# Minibinder variants against a Crossiella winged helix-turn-helix regulator

The target was a winged helix-turn-helix transcriptional regulator from Crossiella.

Target sequence: MADNDDGWPHMAEISRKLAGEWVVPVLAVLSKGPLRYTRLASRIRHAGPESGRPEGERVLHDRTLTNTLRSMEARGLVRRHEIDSSVPPVVVYELTDAARSLIATMRSIGK

Starting binder sequence: MEEKVRKVREIVARYEKKFSKEGPDAESLVRAAKNLLRSILGALKAEKEGELTEKQVIKFFKNAVQDDIKAFGLEGYQKDFDELEKEVIEVVKQ

All structures and outcomes here, whether gains, losses or ties, were computed rather than measured.

## G42Y

G42, in the binder's second helix, only grazed target G33 and P34. With tyrosine there, the variant scored below the starting design, which remained the incumbent. No reliable pose emerged, but the ring may have needed more room than the target's loop allowed.

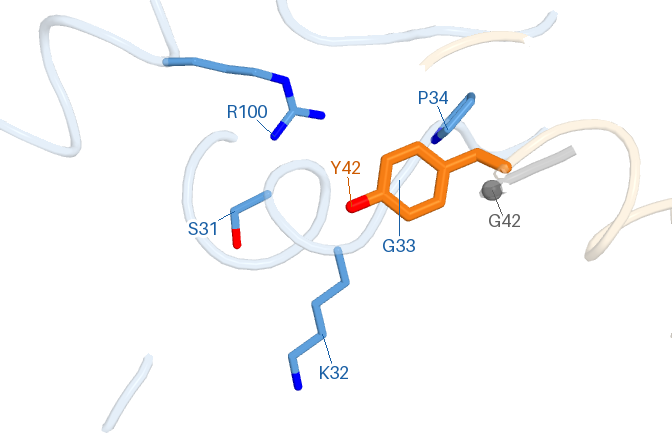
The G42Y swap, with the old residue in gray, the new one in orange, and target S31, K32, G33, P34 and R100 in blue. Throughout, dashed lines are the polar contacts of just the one model drawn; the text counts only contacts that most of the models share.

## F60Y

Binder F60, in the third helix, lay against target P34, H81, V92 and E94. A swap to tyrosine left the prediction about level, and F60 stayed. The tyrosine kept those contacts and added a hydrogen bond to target E94, which perhaps only repaid the cost of taking its hydroxyl out of water.

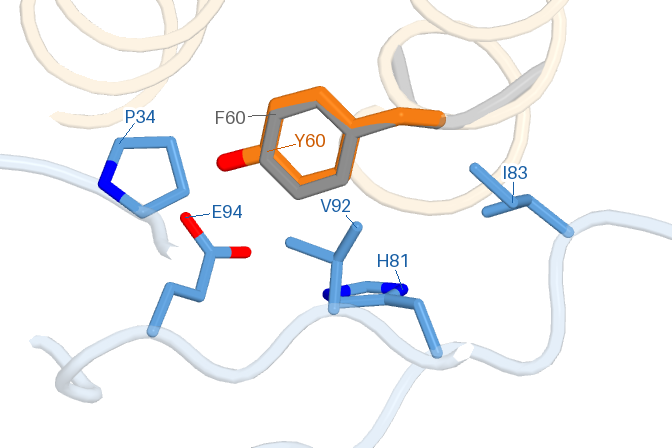
F60Y among target P34, H81, I83, V92 and E94.

## N35S, E49M and L52R

In the binder's second helix, N35 brushed target D97 and R100, and E49 formed a salt bridge with target R43. Binder L52, in the following loop, rested on target R36. Changing them to serine, methionine and arginine, respectively, was predicted to weaken binding greatly. The complex could not be modelled with confidence. Placing an arginine beside target R36 was one plausible problem, but the swaps were not tested separately.

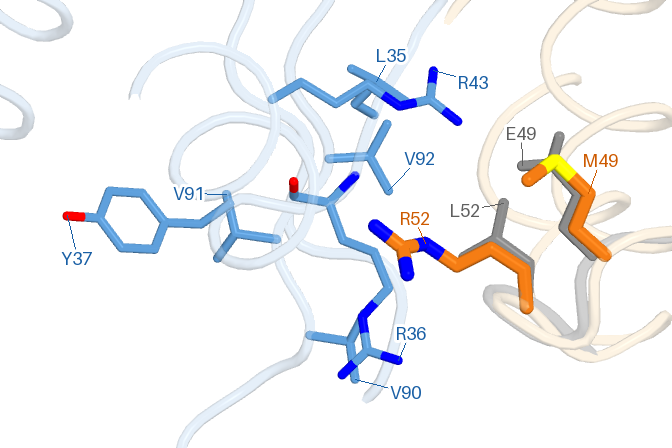
L52R and E49M, laid onto the earlier design's pose, near target L35, R36, R43 and V92.

## A43N

Asparagine replaced binder A43, a second-helix residue in faint contact with target P34. The variant came out far behind in the prediction. It had no dependable pose, though a larger, polar side chain might have fitted poorly here, and asparagine also favors helices less than alanine does.

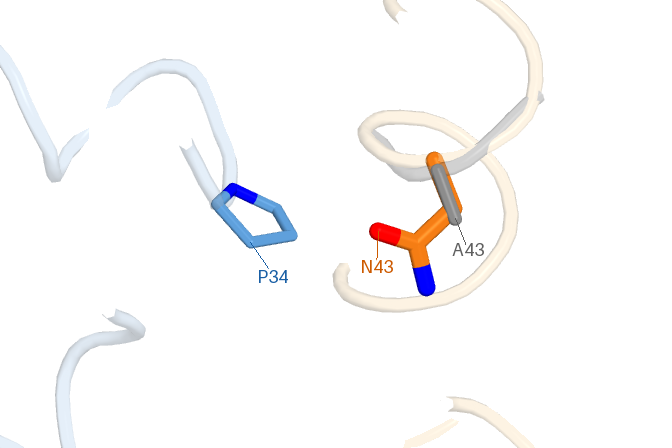
A43N beside target P34.

## D67S

Binder D67, in the third helix, leaned on target R79 and formed a salt bridge with it. The serine variant scored above the incumbent and took its place. S67 still touched R79, without the bridge, so the contacts did not explain the gain. Possibly a second acid was unnecessary, since binder D68 already paired with that arginine.

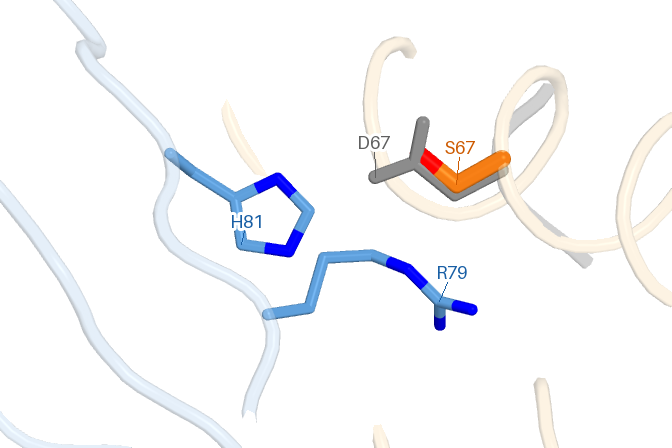
D67S with target R79 and H81.

## S39R

This swap put arginine in place of binder S39, which hydrogen-bonded from the second helix to target E94. It was predicted to weaken binding. The arginine formed a salt bridge with E94 but also approached the positive charge of target R79. Binder N35 and R38 gained polar contacts with target D97, while binder S67 and D68 lost target R79 and binder N63 lost its packing against target H81. Disturbing the third helix probably cost more than the new bonds returned.

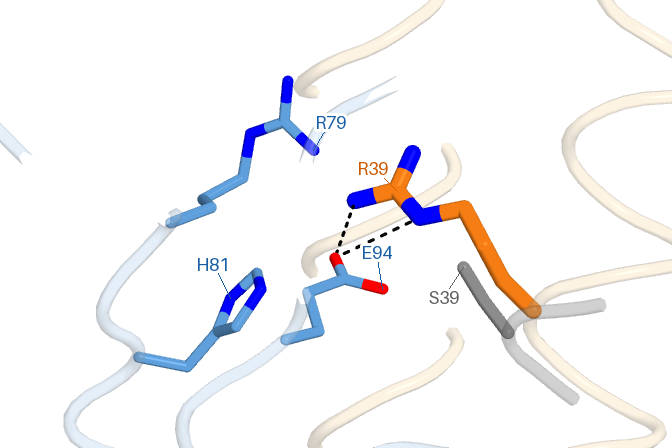
S39R near target R79, H81 and E94.

## L52Y

The binder's loop residue L52, which sat against target R36, became tyrosine. This variant fell far behind the incumbent in the prediction. Its placement on the target was uncertain, but a rigid aromatic ring may have been a poor match for space that suited leucine.

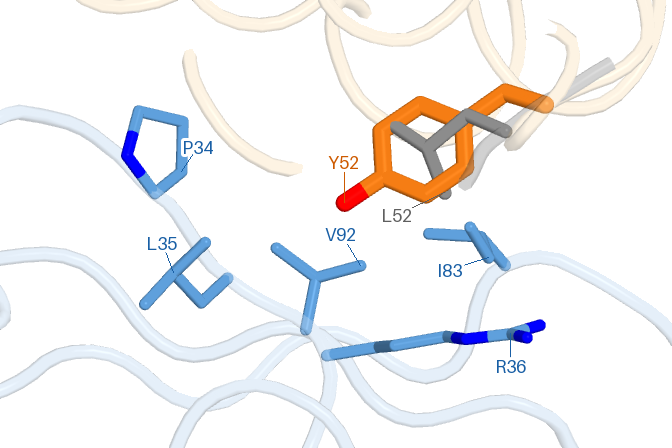
L52Y with target P34, L35, R36, I83 and V92.

## G42F

Binder G42, lightly touching target P34 from the second helix, was changed to phenylalanine. The result scored below the incumbent. The ring met target P34, L35 and V92, and binder L52 reached target I83, but binder F60 lost contact with target E94. Taken with G42Y, this suggested that a ring here crowded the interface despite the added contacts.

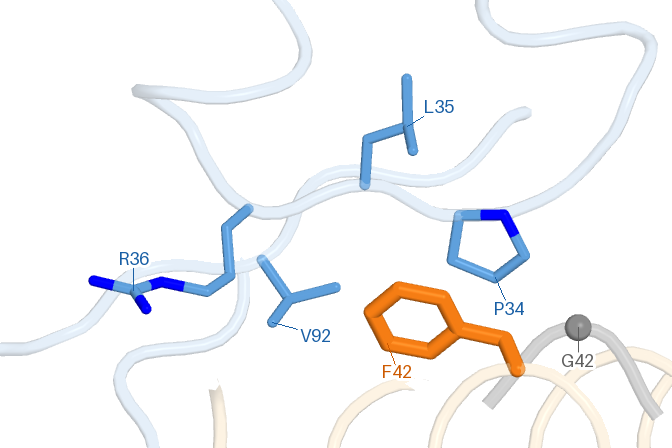
G42F beside target P34, L35, R36 and V92.

## R38W

R38, in the binder's second helix, lay against target R100 despite their shared positive charge. Tryptophan came out about even in the prediction and was not kept. It also rested on R100, so removing the charge while preserving the contact appeared to make little difference.

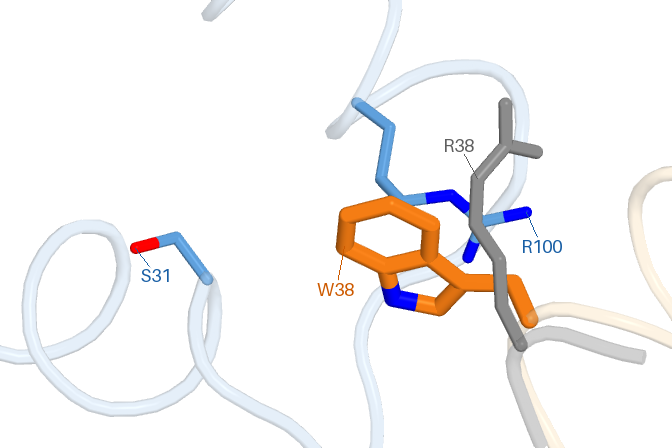
R38W with target S31 and R100.

## R38F, K48E and N63F

Phenylalanines replaced binder R38, next to target R100, and third-helix N63, which touched target H81 and hydrogen-bonded to the backbone of target E82. Binder K48, a second-helix residue with no consistent target partner, became glutamate. Together the swaps scored far below the incumbent. No trustworthy pose was available, and although phenylalanine could not have made asparagine's side-chain hydrogen bond, no single swap could be blamed.

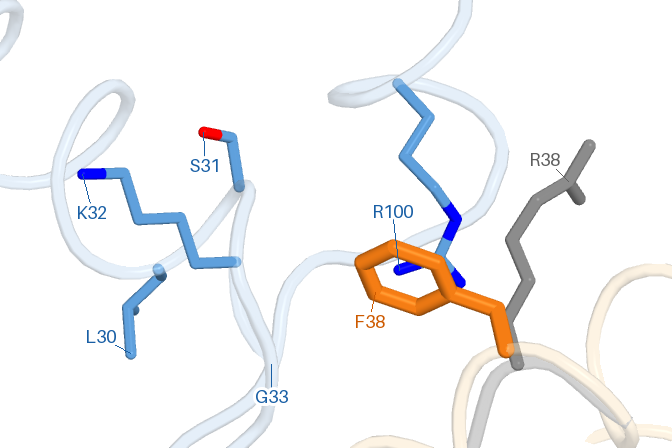
R38F near target L30, S31, K32, G33 and R100.

## N63Q

Binder N63, in contact with target H81 and the E82 backbone, was lengthened to glutamine. The swap was predicted to strengthen binding and was carried forward. Q63 kept the bond to the E82 backbone and also hydrogen-bonded to H81. The extra carbon probably let the amide reach this target strand more comfortably.

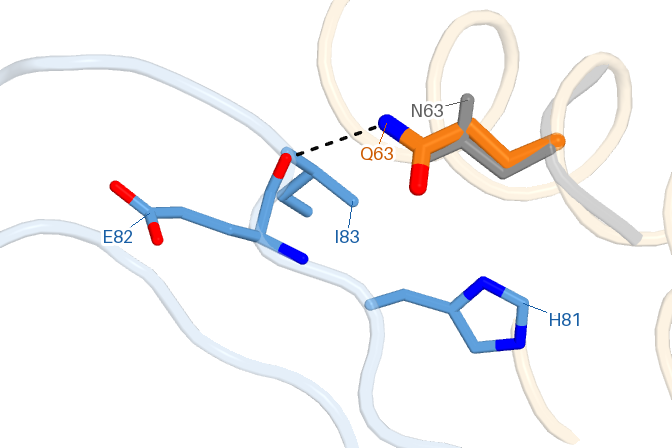
N63Q alongside target H81, E82 and I83.

## A46Q

A46, in the binder's second helix, had no lasting contact with the target. With glutamine there, the variant came out ahead in the prediction and became the incumbent. Q46 reached target L35. Nearby, binder E51 gained a salt bridge with target R36, while binder L52 lost its contact with that arginine. The longer side chain likely filled unused space, though the changes in the loop may also have contributed.

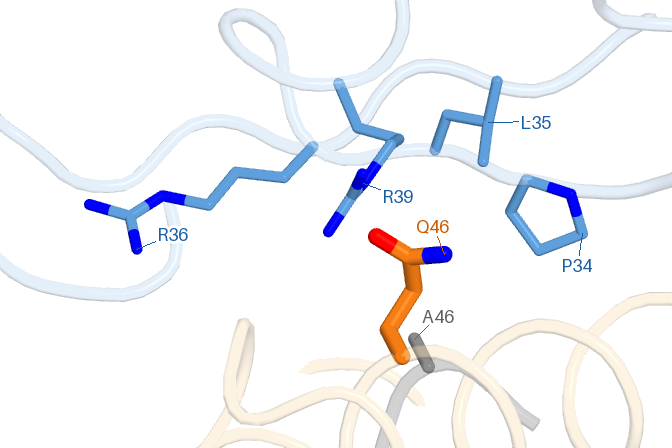
A46Q with target P34, L35, R36 and R39.

## R31Y

From the second helix, binder R31 made a salt bridge with target D97 and a hydrogen bond to target S101. Swapping it for tyrosine was predicted to weaken binding sharply. Y31 touched D97 and hydrogen-bonded to it, but the charge pairing and the S101 bond were gone. This target helix seemed to favor a long, positive partner able to serve both residues.

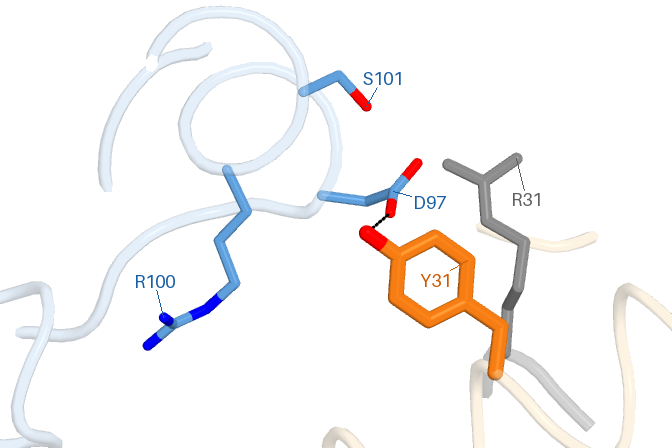
R31Y near target D97, R100 and S101.

## E49Q

Binder E49, which formed salt bridges from the second helix to target R39 and R43, became neutral glutamine. The variant scored about level with the incumbent, so E49 stayed. Q49 only skimmed R39, while binder N35 gained a hydrogen bond to target D97 and binder L52 regained target R36. Either those contacts compensated or the bridges had been worth little.

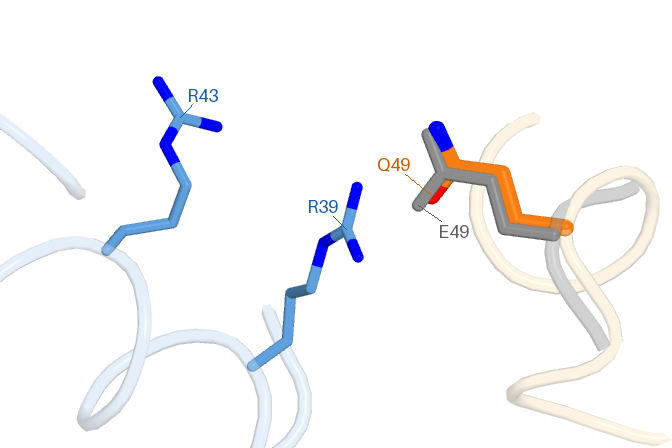
E49Q with target R39 and R43.

## A43Q, L52R and K59E

This variant put glutamine at binder A43, which grazed target P34, and arginine at binder L52, then resting on target V92. Glutamate replaced binder K59, which lay against target I83 from the third helix. The prediction placed the combination far behind the incumbent. Its pose was unresolved and the effects could not be separated, although earlier single swaps had suggested that binder positions 43 and 52 were both sensitive.

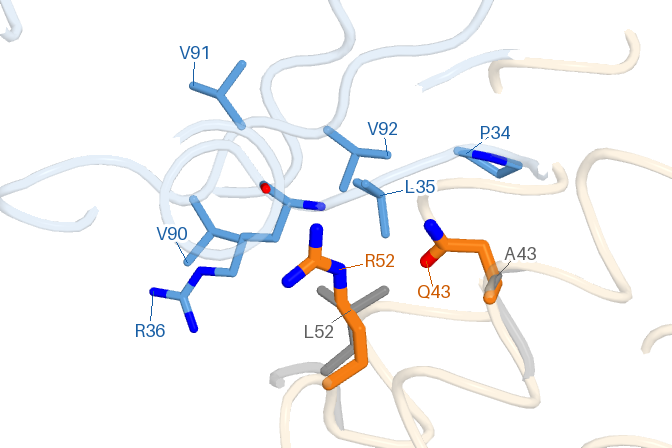
L52R and A43Q, laid onto the earlier design's pose, near target P34, L35, R36 and V92.

## E51S, S67A and D68E

Binder E51, in the loop, had salt bridges with target R36 and R39, a backbone hydrogen bond to R36, packing against R39 and a hydrogen bond to target T38. In the third helix, binder S67 touched target R79 and binder D68 paired with its charge. With serine, alanine and glutamate at these respective positions, the variant scored above the incumbent, and all three swaps were kept.

S51 retained the backbone bond and the R39 packing. A67 still touched R79, and E68 preserved the salt bridge, although it sat near the negative charge of target E94. Binder N35 gained a hydrogen bond to target D97, binder E49 gained a backbone hydrogen bond to target R39, and binder K45 was no longer close to target R43. A better overall fit may have outweighed the lost bridges, but no swap could be credited alone.

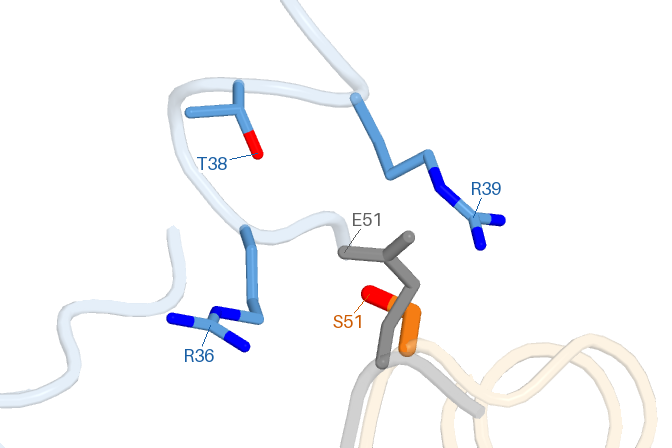
E51S with target R36, T38 and R39.

## L52Y alongside S51

Binder L52, now nestled against both target R36 and V92, was again changed to tyrosine. A large weakening of binding was predicted. Y52 kept both contacts, reached target I83 and hydrogen-bonded to the R36 backbone, while binder S51 lost its packing against target R39. These contacts did not account for so large a drop, though the ring may have strained the loop in both tyrosine variants.

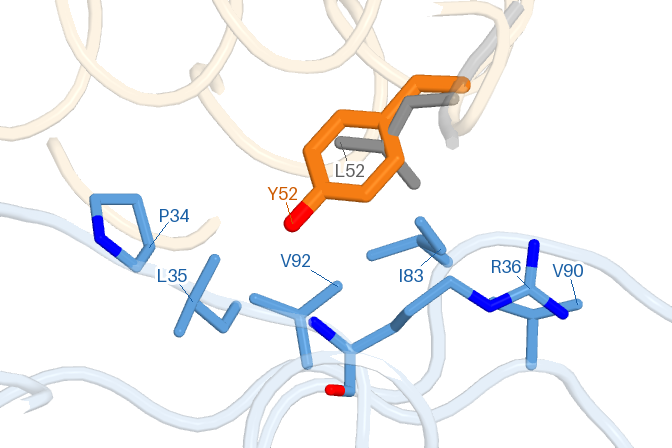
L52Y among target P34, L35, R36, I83, V90 and V92.

## A46Q, E51S, N63Q, D67A and D68E together

The best design carried these five changes from the start, with position 67 having passed through serine. It came out far ahead of the starting design in the prediction, and its interface was modelled with confidence.

Final binder sequence: MEEKVRKVREIVARYEKKFSKEGPDAESLVRAAKNLLRSILGALKQEKEGSLTEKQVIKFFKQAVQAEIKAFGLEGYQKDFDELEKEVIEVVKQ

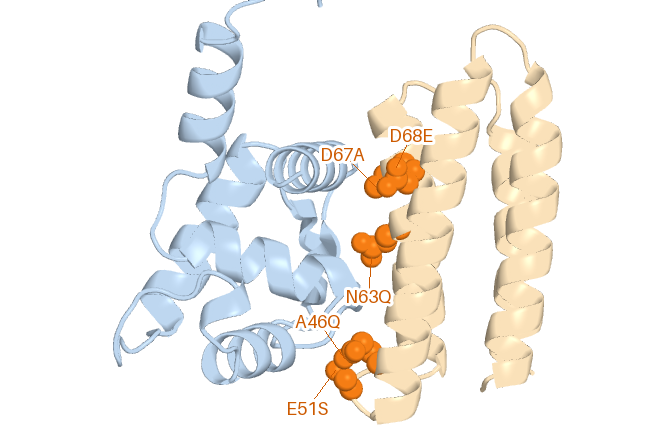
The final complex, with the target in pale blue, the binder in pale orange and the side chains that differ from the start as orange spheres.

## What the predictions favored

The modelled interface centered on an aromatic ring at binder position 60, against target P34, H81, I83, V92 and E94, with phenylalanine and tyrosine about equal. Along that helix, the predictions favored glutamine at 63 for target H81 and the E82 backbone, and a small neutral residue at 67 beside an acid at 68 for target R79. Binder Q56 and K59 covered target I83, and binder F72 met target D97, but none was tested alone.

Elsewhere on the binder, the predictions favored arginine at 31 for target D97 and S101, serine at 39 for target E94, glutamine at 46 for target L35, and leucine at 52 for target R36 and V92. Serine sufficed at 51 in the combination tried, and charge seemed optional at 38 and 49.

The binder swaps to avoid, by these predictions, were aromatic rings at 42, asparagine at 43, arginine at 39, and tyrosine at 31 or 52. Keeping G42 and A43 small beside target P34, and matching side-chain size to the available space, appeared more useful than simply adding contacts or salt bridges.